Side-chain swaps in a minibinder against the phosphocarrier protein HPr

The site considered here on the phosphocarrier protein HPr from Planctomycetota poses a problem of fit. Its helices expose a largely nonpolar surface, with flexible methionines among phenylalanine, proline and branched aliphatic residues, while serine and arginine supply some polar groups. A binder has to cover the oily surface closely without burying polar atoms that lack a partner.

Target sequence: MAIEREIVVKNREGLHFRPIMQFVDTASRFTSRVAVRCNDREADGRSPMELLMLVATQATRVVILTDGPDEAAAAEALAKLFETGFGEA

The starting design is a helical minibinder of 84 residues: SEEERERLRRRFKSWLENAKELLDEIAEYAKLRDPAKEEEKKRIIKFLKDFLQELVEYVKENIKDDPELQKIIEEIEEELKKLQ

Predicted starting complex, target first:
Amino acid sequence: MAIEREIVVKNREGLHFRPIMQFVDTASRFTSRVAVRCNDREADGRSPMELLMLVATQATRVVILTDGPDEAAAAEALAKLFETGFGEA
Amino acid sequence: SEEERERLRRRFKSWLENAKELLDEIAEYAKLRDPAKEEEKKRIIKFLKDFLQELVEYVKENIKDDPELQKIIEEIEEELKKLQ
């Protein structure tokens, strides 16, 4: 069963280059399909350009979708990136 | 390994080709004229240009001496110079 995890963008600059690359890097450690839904768009979680086009700014709600053998671990790891604000000061 | 390097090269090529498609969309967006939203348009264009420049630099730093990728990068850089 696929997992959907709703989360809010916390970091001030939102999904810009560094957070996007952290997300892509983390997603690459899992085999499950990864997608992100935001603003009526859905992005492949392994595509920096698709993630950019979500225009996910601070306080925006996003949904992380994972589907596959390690979907729970993937969802947890990816959600943690958002929860920690991608480590931005 | 050569297999890991080739996988990385294919990934970067895919990203850069998608970036060229985005550049086409940015160019079309730049042509739209809406006096009430001109400042917002400029900010969005700048944001997208900055992202593409960072992507290009990231690729350059992670793969060296790749003529195919270098050619695509040069095309992207030329297109970026044309955007306001």

All structures and binding outcomes described here are computational predictions, and none has been measured. Each trial makes one swap in the baseline, meaning the best design so far, and is compared with it.

1. W15F, in helix 1 of the binder, reduces predicted binding. The swap trades an indole for a smaller ring that cannot donate a hydrogen bond. Neither the starting design nor the variant can be placed reliably on the target, so contacts cannot explain the difference. The starting design remains the baseline.

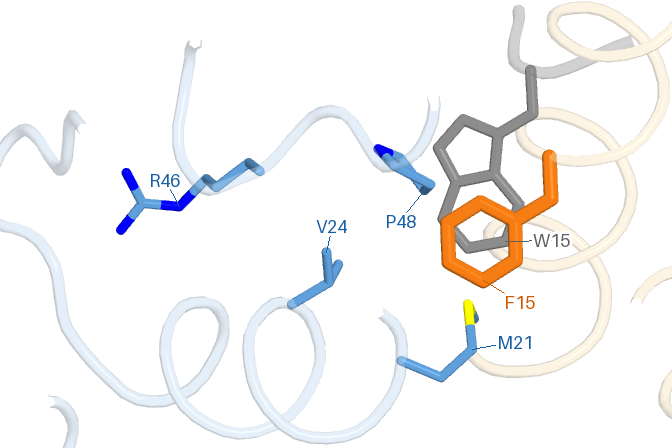
Close-up of W15F, with the old side chain in gray, the new one in orange, and target Met21, Val24, Arg46 and Pro48 in blue. Only one of the repeated predictions is pictured each time, with dashes for its possible hydrogen bonds; the text counts only contacts that most of the models share.

2. With N18Q, also in helix 1, predicted binding is much stronger. The binder now takes up a well-defined position, in which its Gln18 hydrogen bonds to target Ser47 and lies against target Met49. Glutamine carries the same amide as asparagine on a chain one methylene longer, and that reach probably lets it meet the serine. N18Q is carried forward.

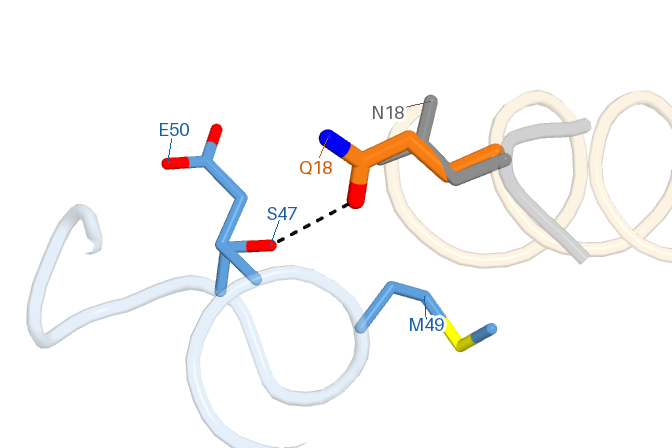
N18Q beside target Ser47, Met49 and Glu50.

3. W15M is predicted to be deleterious. In the baseline, binder Trp15 rests on target Met21, Val24 and Pro48 and hydrogen bonds to the backbone of target Arg46. Methionine keeps only the contacts with Met21 and Pro48. Elsewhere, binder Phe51 loses target Pro48 and binder Tyr58 loses target Met21, although binder Arg11 gains a salt bridge to target Asp25. A thin, flexible chain seems a poor substitute for the broad indole and its NH, and Trp15 stays.

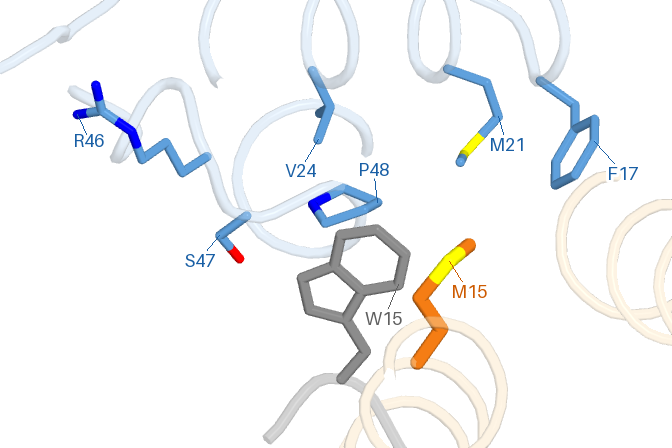
W15M with target Phe17, Met21, Val24, Arg46, Ser47 and Pro48.

4. L55V, in helix 2, makes predicted binding much weaker. Binder Leu55 sits against target Phe17, whereas the valine variant has no dependable placement on the target. Valine is shorter and less favorable in a helix, so lost reach or a less stable helix could be responsible. The baseline keeps Leu55.

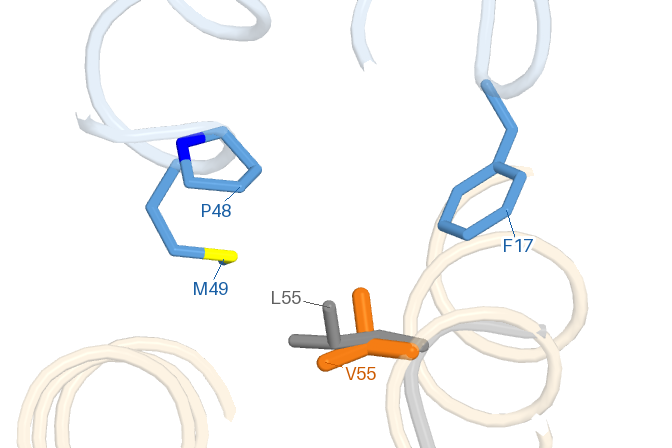
L55V, with the variant laid onto the earlier design's pose, near target Phe17, Pro48 and Met49.

5. After W15L, predicted binding is weaker. Of the tryptophan's partners, leucine retains only target Pro48. The hydrogen bond from binder Gln18 to target Ser47 disappears, as does the contact of binder Phe51 with target Pro48. Binder Leu22 moves from target Met49 to Met53, and binder Phe47 picks up target Leu15 and Val55. These shifts suggest that the indole helps set how the whole binder sits. The swap is not kept.

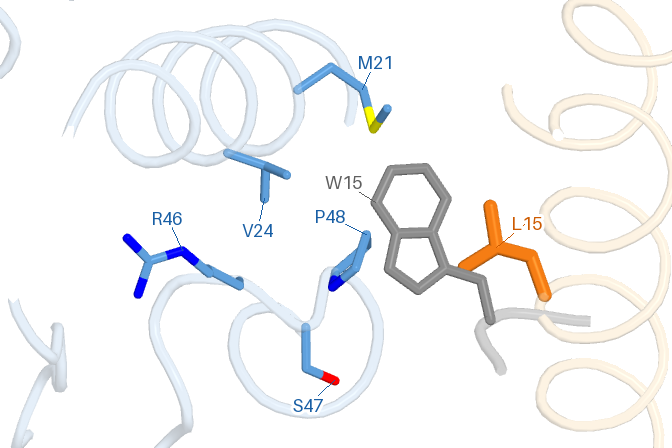
W15L with target Met21, Val24, Arg46, Ser47 and Pro48.

6. L48K, in helix 2, leaves predicted binding essentially unchanged. Binder Leu48 only grazes target Leu52, and lysine makes no lasting contact with the target. The position probably lies at the rim of the interface, where a charged tip can stay in water. The baseline is retained.

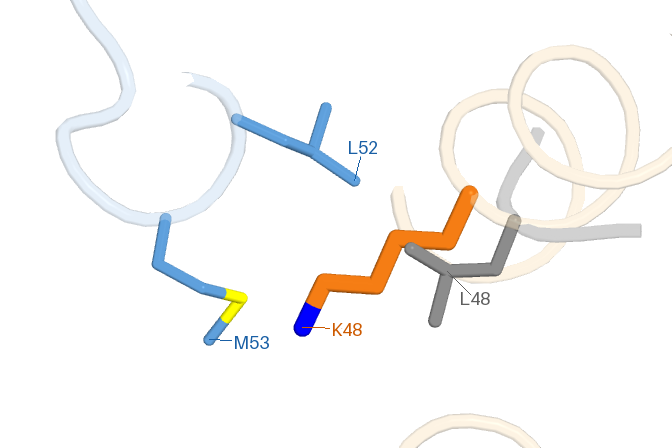
L48K near target Leu52 and Met53.

7. F51R, in helix 2, is predicted to be strongly deleterious. Binder Phe51 nestles among target Phe17, Ile20, Pro48, Met49 and Leu52, and with arginine the complex no longer has a well-defined arrangement. This nonpolar hollow offers nothing to offset a buried charge, which is the likely cause. Phe51 stays.

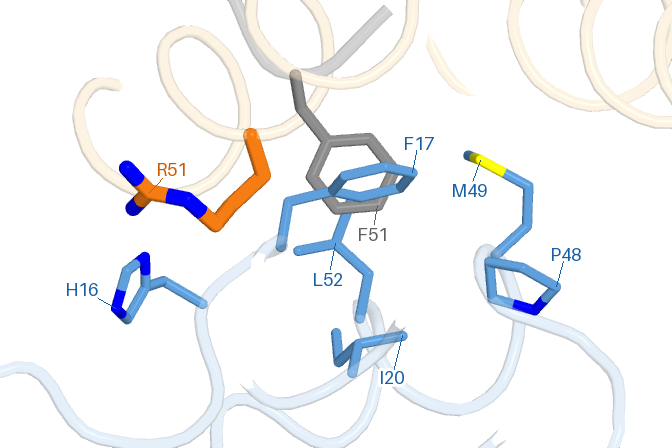
F51R with target His16, Phe17, Ile20, Pro48, Met49 and Leu52.

8. E54Y, in helix 2, greatly reduces predicted binding. Binder Glu54 lies against target Phe17, presumably through the methylenes of its side chain. Tyrosine could in principle pair with that ring, but the variant cannot be positioned with any certainty. The bulkier side chain may not fit here, and the swap is dropped.

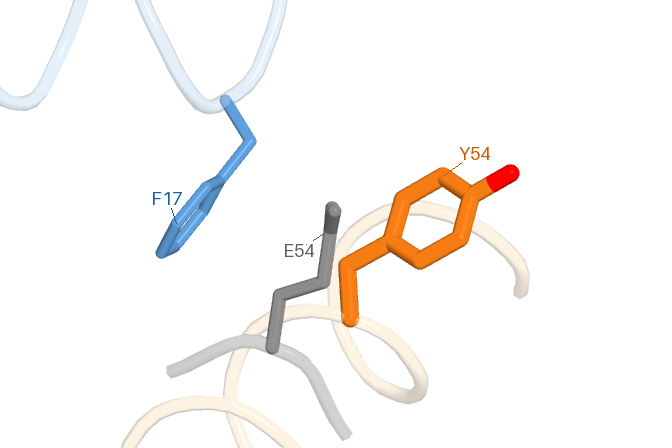
E54Y beside target Phe17.

9. With A19I, in helix 1, predicted binding is reduced. Binder Ala19 just brushes target Met49, while isoleucine makes fuller contact with it. Binder Leu55 also gains target Met49, but binder Tyr58 loses target Phe17. The added bulk may improve local packing at the expense of the fit elsewhere. Ala19 is retained.

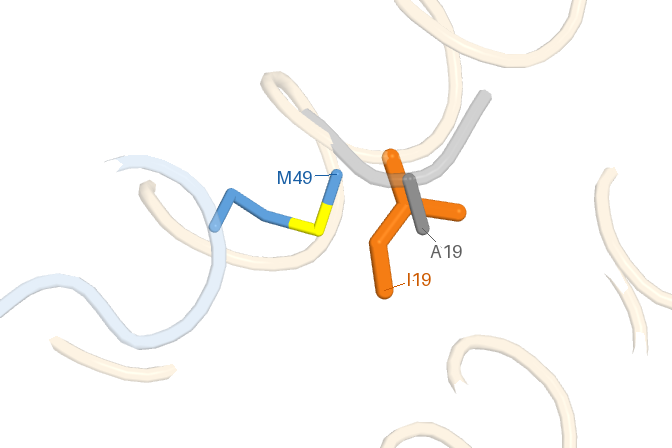
A19I beside target Met49.

10. E54K weakens predicted binding. Where glutamate rests on target Phe17, the lysine variant gives no trustworthy model of the complex. Charge reversal may contribute, but binder Glu54 shows no salt bridge to the target, so the contacts leave the cause open. The baseline stands.

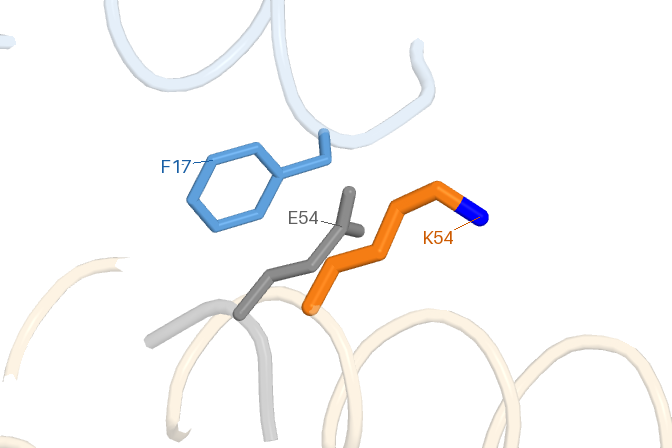
E54K beside target Phe17.

11. F51Y is predicted to be deleterious. Tyrosine keeps the ring's contacts with target Phe17, Ile20, Pro48, Met49 and Leu52 and adds a hydrogen bond to the backbone of Pro48, while binder Ala19 gains packing against target Met49. A plausible reading is that stripping water from the hydroxyl and fitting it into this hollow costs more than the new bond returns. Phenylalanine is kept.

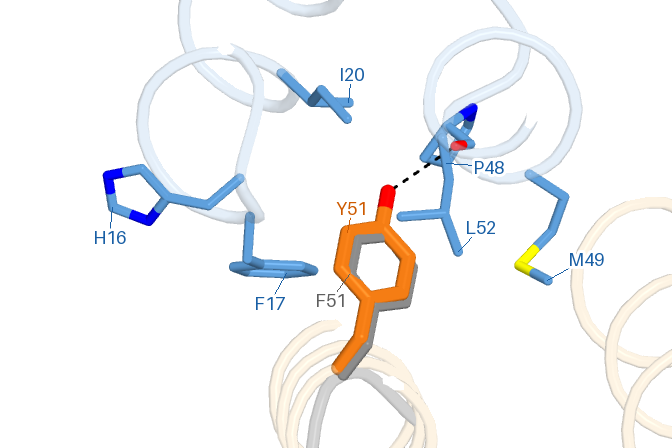
F51Y with target His16, Phe17, Ile20, Pro48, Met49 and Leu52.

12. L48Q is predicted to be neutral. Glutamine lies more fully against target Leu52 than leucine does. Binder Trp15 and Leu55 gain target Met49, and binder Leu22 gains target Met53. In exchange, binder Trp15 loses its hydrogen bond to target Arg46, and the binder's own Leu52 loses target Met49. The gains and losses appear to cancel, and the baseline does not change.

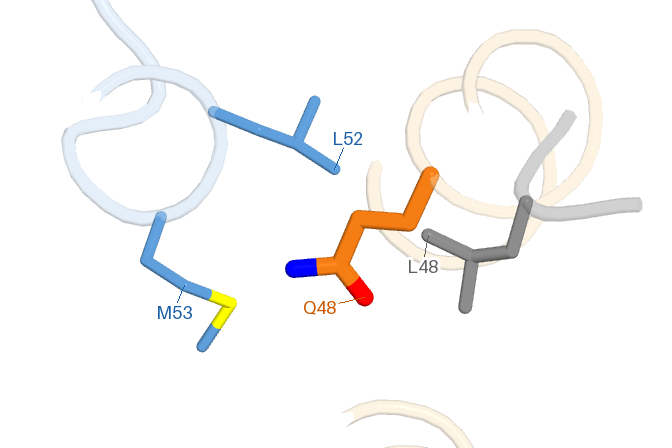
L48Q near target Leu52 and Met53.

13. Predicted binding is about the same with L48M. Methionine turns the glancing contact with target Leu52 into closer packing, and the rest of the interface holds. As with glutamine, more contact with that leucine seems to bring little by itself. The swap is not adopted.

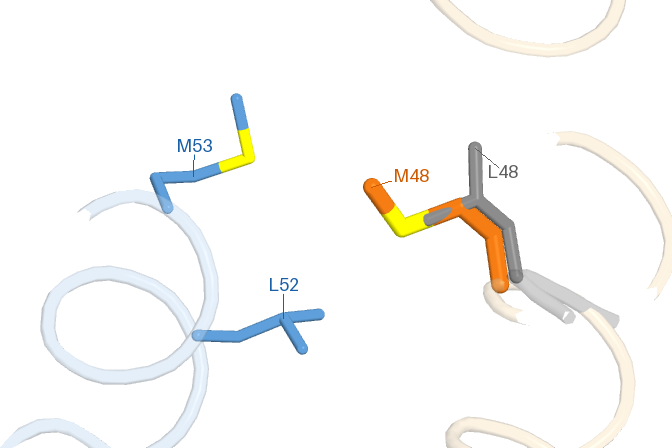
L48M near target Leu52 and Met53.

14. With L48V, predicted binding is improved. Valine only skims target Leu52 and Met53, much as leucine skimmed Leu52, but binder Trp15 and Leu55 both gain packing against target Met49. The shorter side chain may let the binder settle more snugly. Glutamine brought those gains too, but with losses that valine avoids. L48V joins N18Q in the baseline.

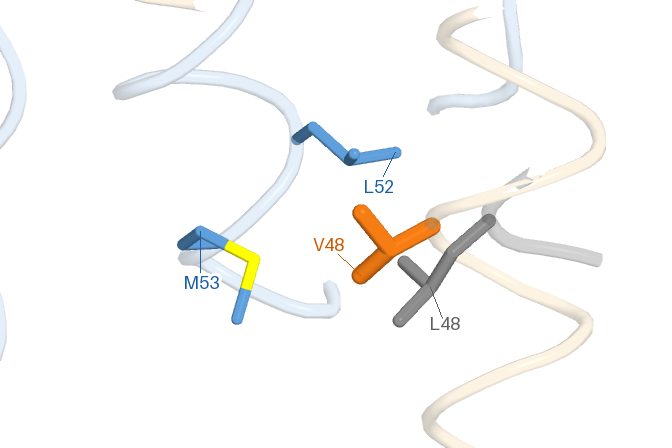
L48V near target Leu52 and Met53.

15. W15L, now made in the baseline that carries Val48, greatly weakens predicted binding. Binder Trp15 here covers target Met21, Val24, Pro48 and Met49 and bonds to the backbone of target Arg46, whereas leucine scarcely reaches Met49. Binder Gln18 again loses its hydrogen bond to target Ser47, and binder Leu22 and Leu55 lose target Met49. New contacts from binder Phe47 to target Leu15 and His16, and from binder Val48 to target Leu52, do not compensate. The penalty is larger than in trial 5, perhaps because there is a better fit to lose. Trp15 stays.

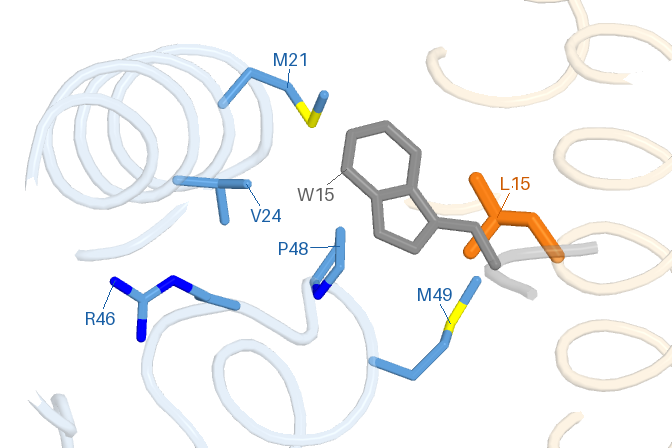
W15L with target Met21, Val24, Arg46, Pro48 and Met49.

16. R11Q, in helix 1, reduces predicted binding. Binder Arg11 lightly touches target Ser28, and glutamine makes a similarly faint contact with target Arg46. Such marginal contacts do not explain the result. The salt bridge to target Asp25 seen in trial 3 hints that a positive charge is useful here, although the baseline lacks that bridge. Arg11 is retained.

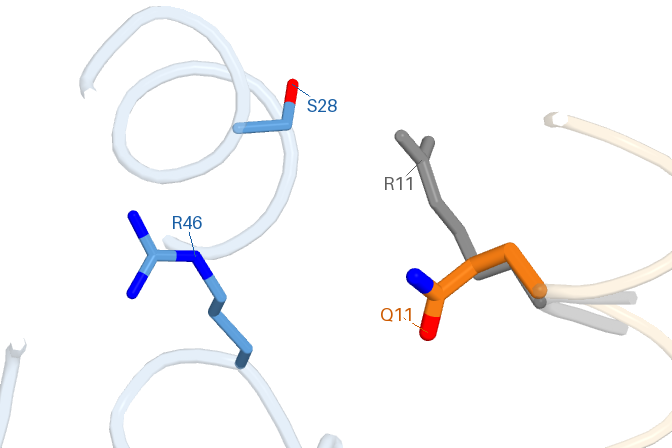
R11Q near target Ser28 and Arg46.

17. R11Y is predicted to be strongly deleterious. Tyrosine grazes target Val24 instead of Ser28, and the interface rearranges. Binder Trp15 leaves target Met49 and gains target Phe17 and Ile20, binder Phe47 gains target Val55, and binder Gln18 loses both its hydrogen bond to target Ser47 and its contact with target Met49. The displacement of Gln18 may be why this swap costs more than R11Q. It is discarded.

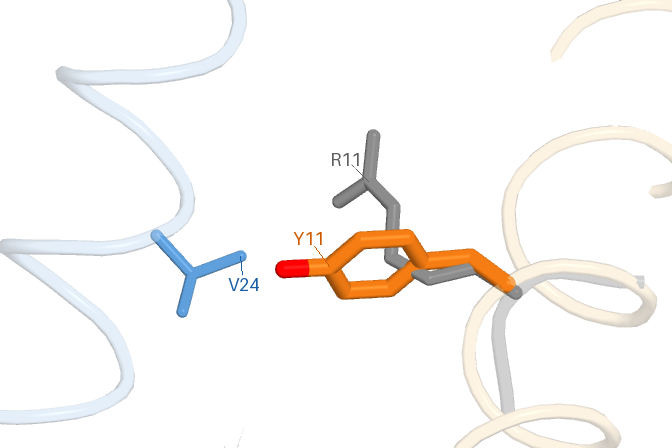
R11Y, with the old binder laid onto the new pose, near target Val24.

18. With F47L, in helix 2, predicted binding is stronger. Both side chains rest on target Leu52 and no other contact changes, so the contacts do not account for the gain. Leucine may fit this spot more easily or better support the helix. F47L is carried forward with N18Q and L48V.

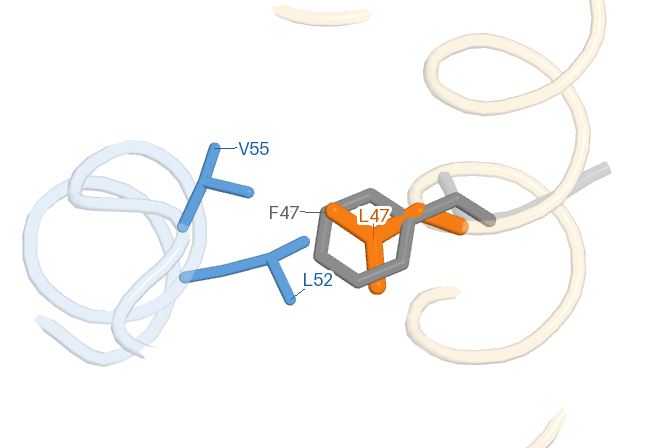
F47L near target Leu52 and Val55.

19. E54W makes predicted binding much weaker. Tryptophan lies against target Phe17 just as glutamate does, so no lost contact explains the drop. Taken with tyrosine and lysine, the result suggests that losing the carboxylate is costly and that a bulky ring adds to the cost. Glu54 stays.

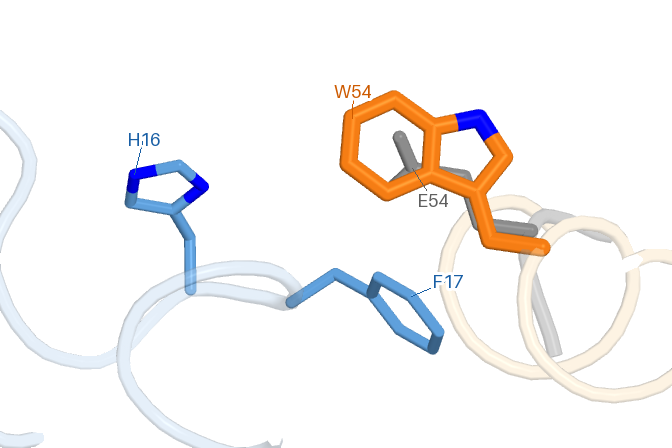
E54W beside target His16 and Phe17.

The best design overall is that of trial 18, which carries N18Q, F47L and L48V. Its predicted binding is much stronger than that of the starting design, and its interface is modelled with confidence.

Final sequence: SEEERERLRRRFKSWLEQAKELLDEIAEYAKLRDPAKEEEKKRIIKLVKDFLQELVEYVKENIKDDPELQKIIEEIEEELKKLQ

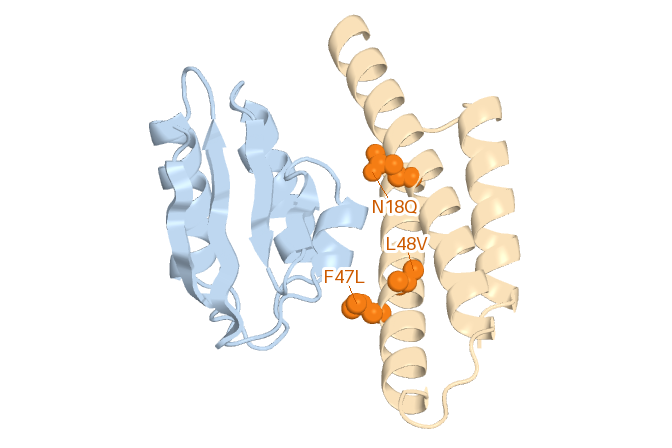
The whole final complex, with the target in pale blue, the binder in pale orange and the side chains that differ from the start as orange spheres.

The predictions favor a binder that covers this site with well-fitted nonpolar side chains and a precisely placed amide. On helix 1, position 15 calls for tryptophan, which spans target Met21, Val24, Pro48 and Met49. Position 18 calls for glutamine, long enough to hydrogen bond to target Ser47, and binder Leu22 covers target Met49 and Met53. On helix 2, position 51 calls for phenylalanine, set among target Phe17, Ile20, Pro48 and Leu52. Binder Glu54, Leu55 and Tyr58 surround target Phe17, with Tyr58 also meeting target Met21, and binder Leu52 and Leu55 meeting target Met49. Binder positions 22, 52 and 58 are not varied, so their preferences are untested.

Near target Leu52, the predictions favor modest aliphatic side chains: leucine at binder position 47 and valine at the otherwise tolerant position 48. They disfavor smaller residues at binder positions 15 and 55, a charge or hydroxyl at 51, added bulk at 19, and the tested replacements of Arg11 and Glu54, especially the aromatic ones. An extra contact or hydrogen bond does not by itself improve predicted binding at this site.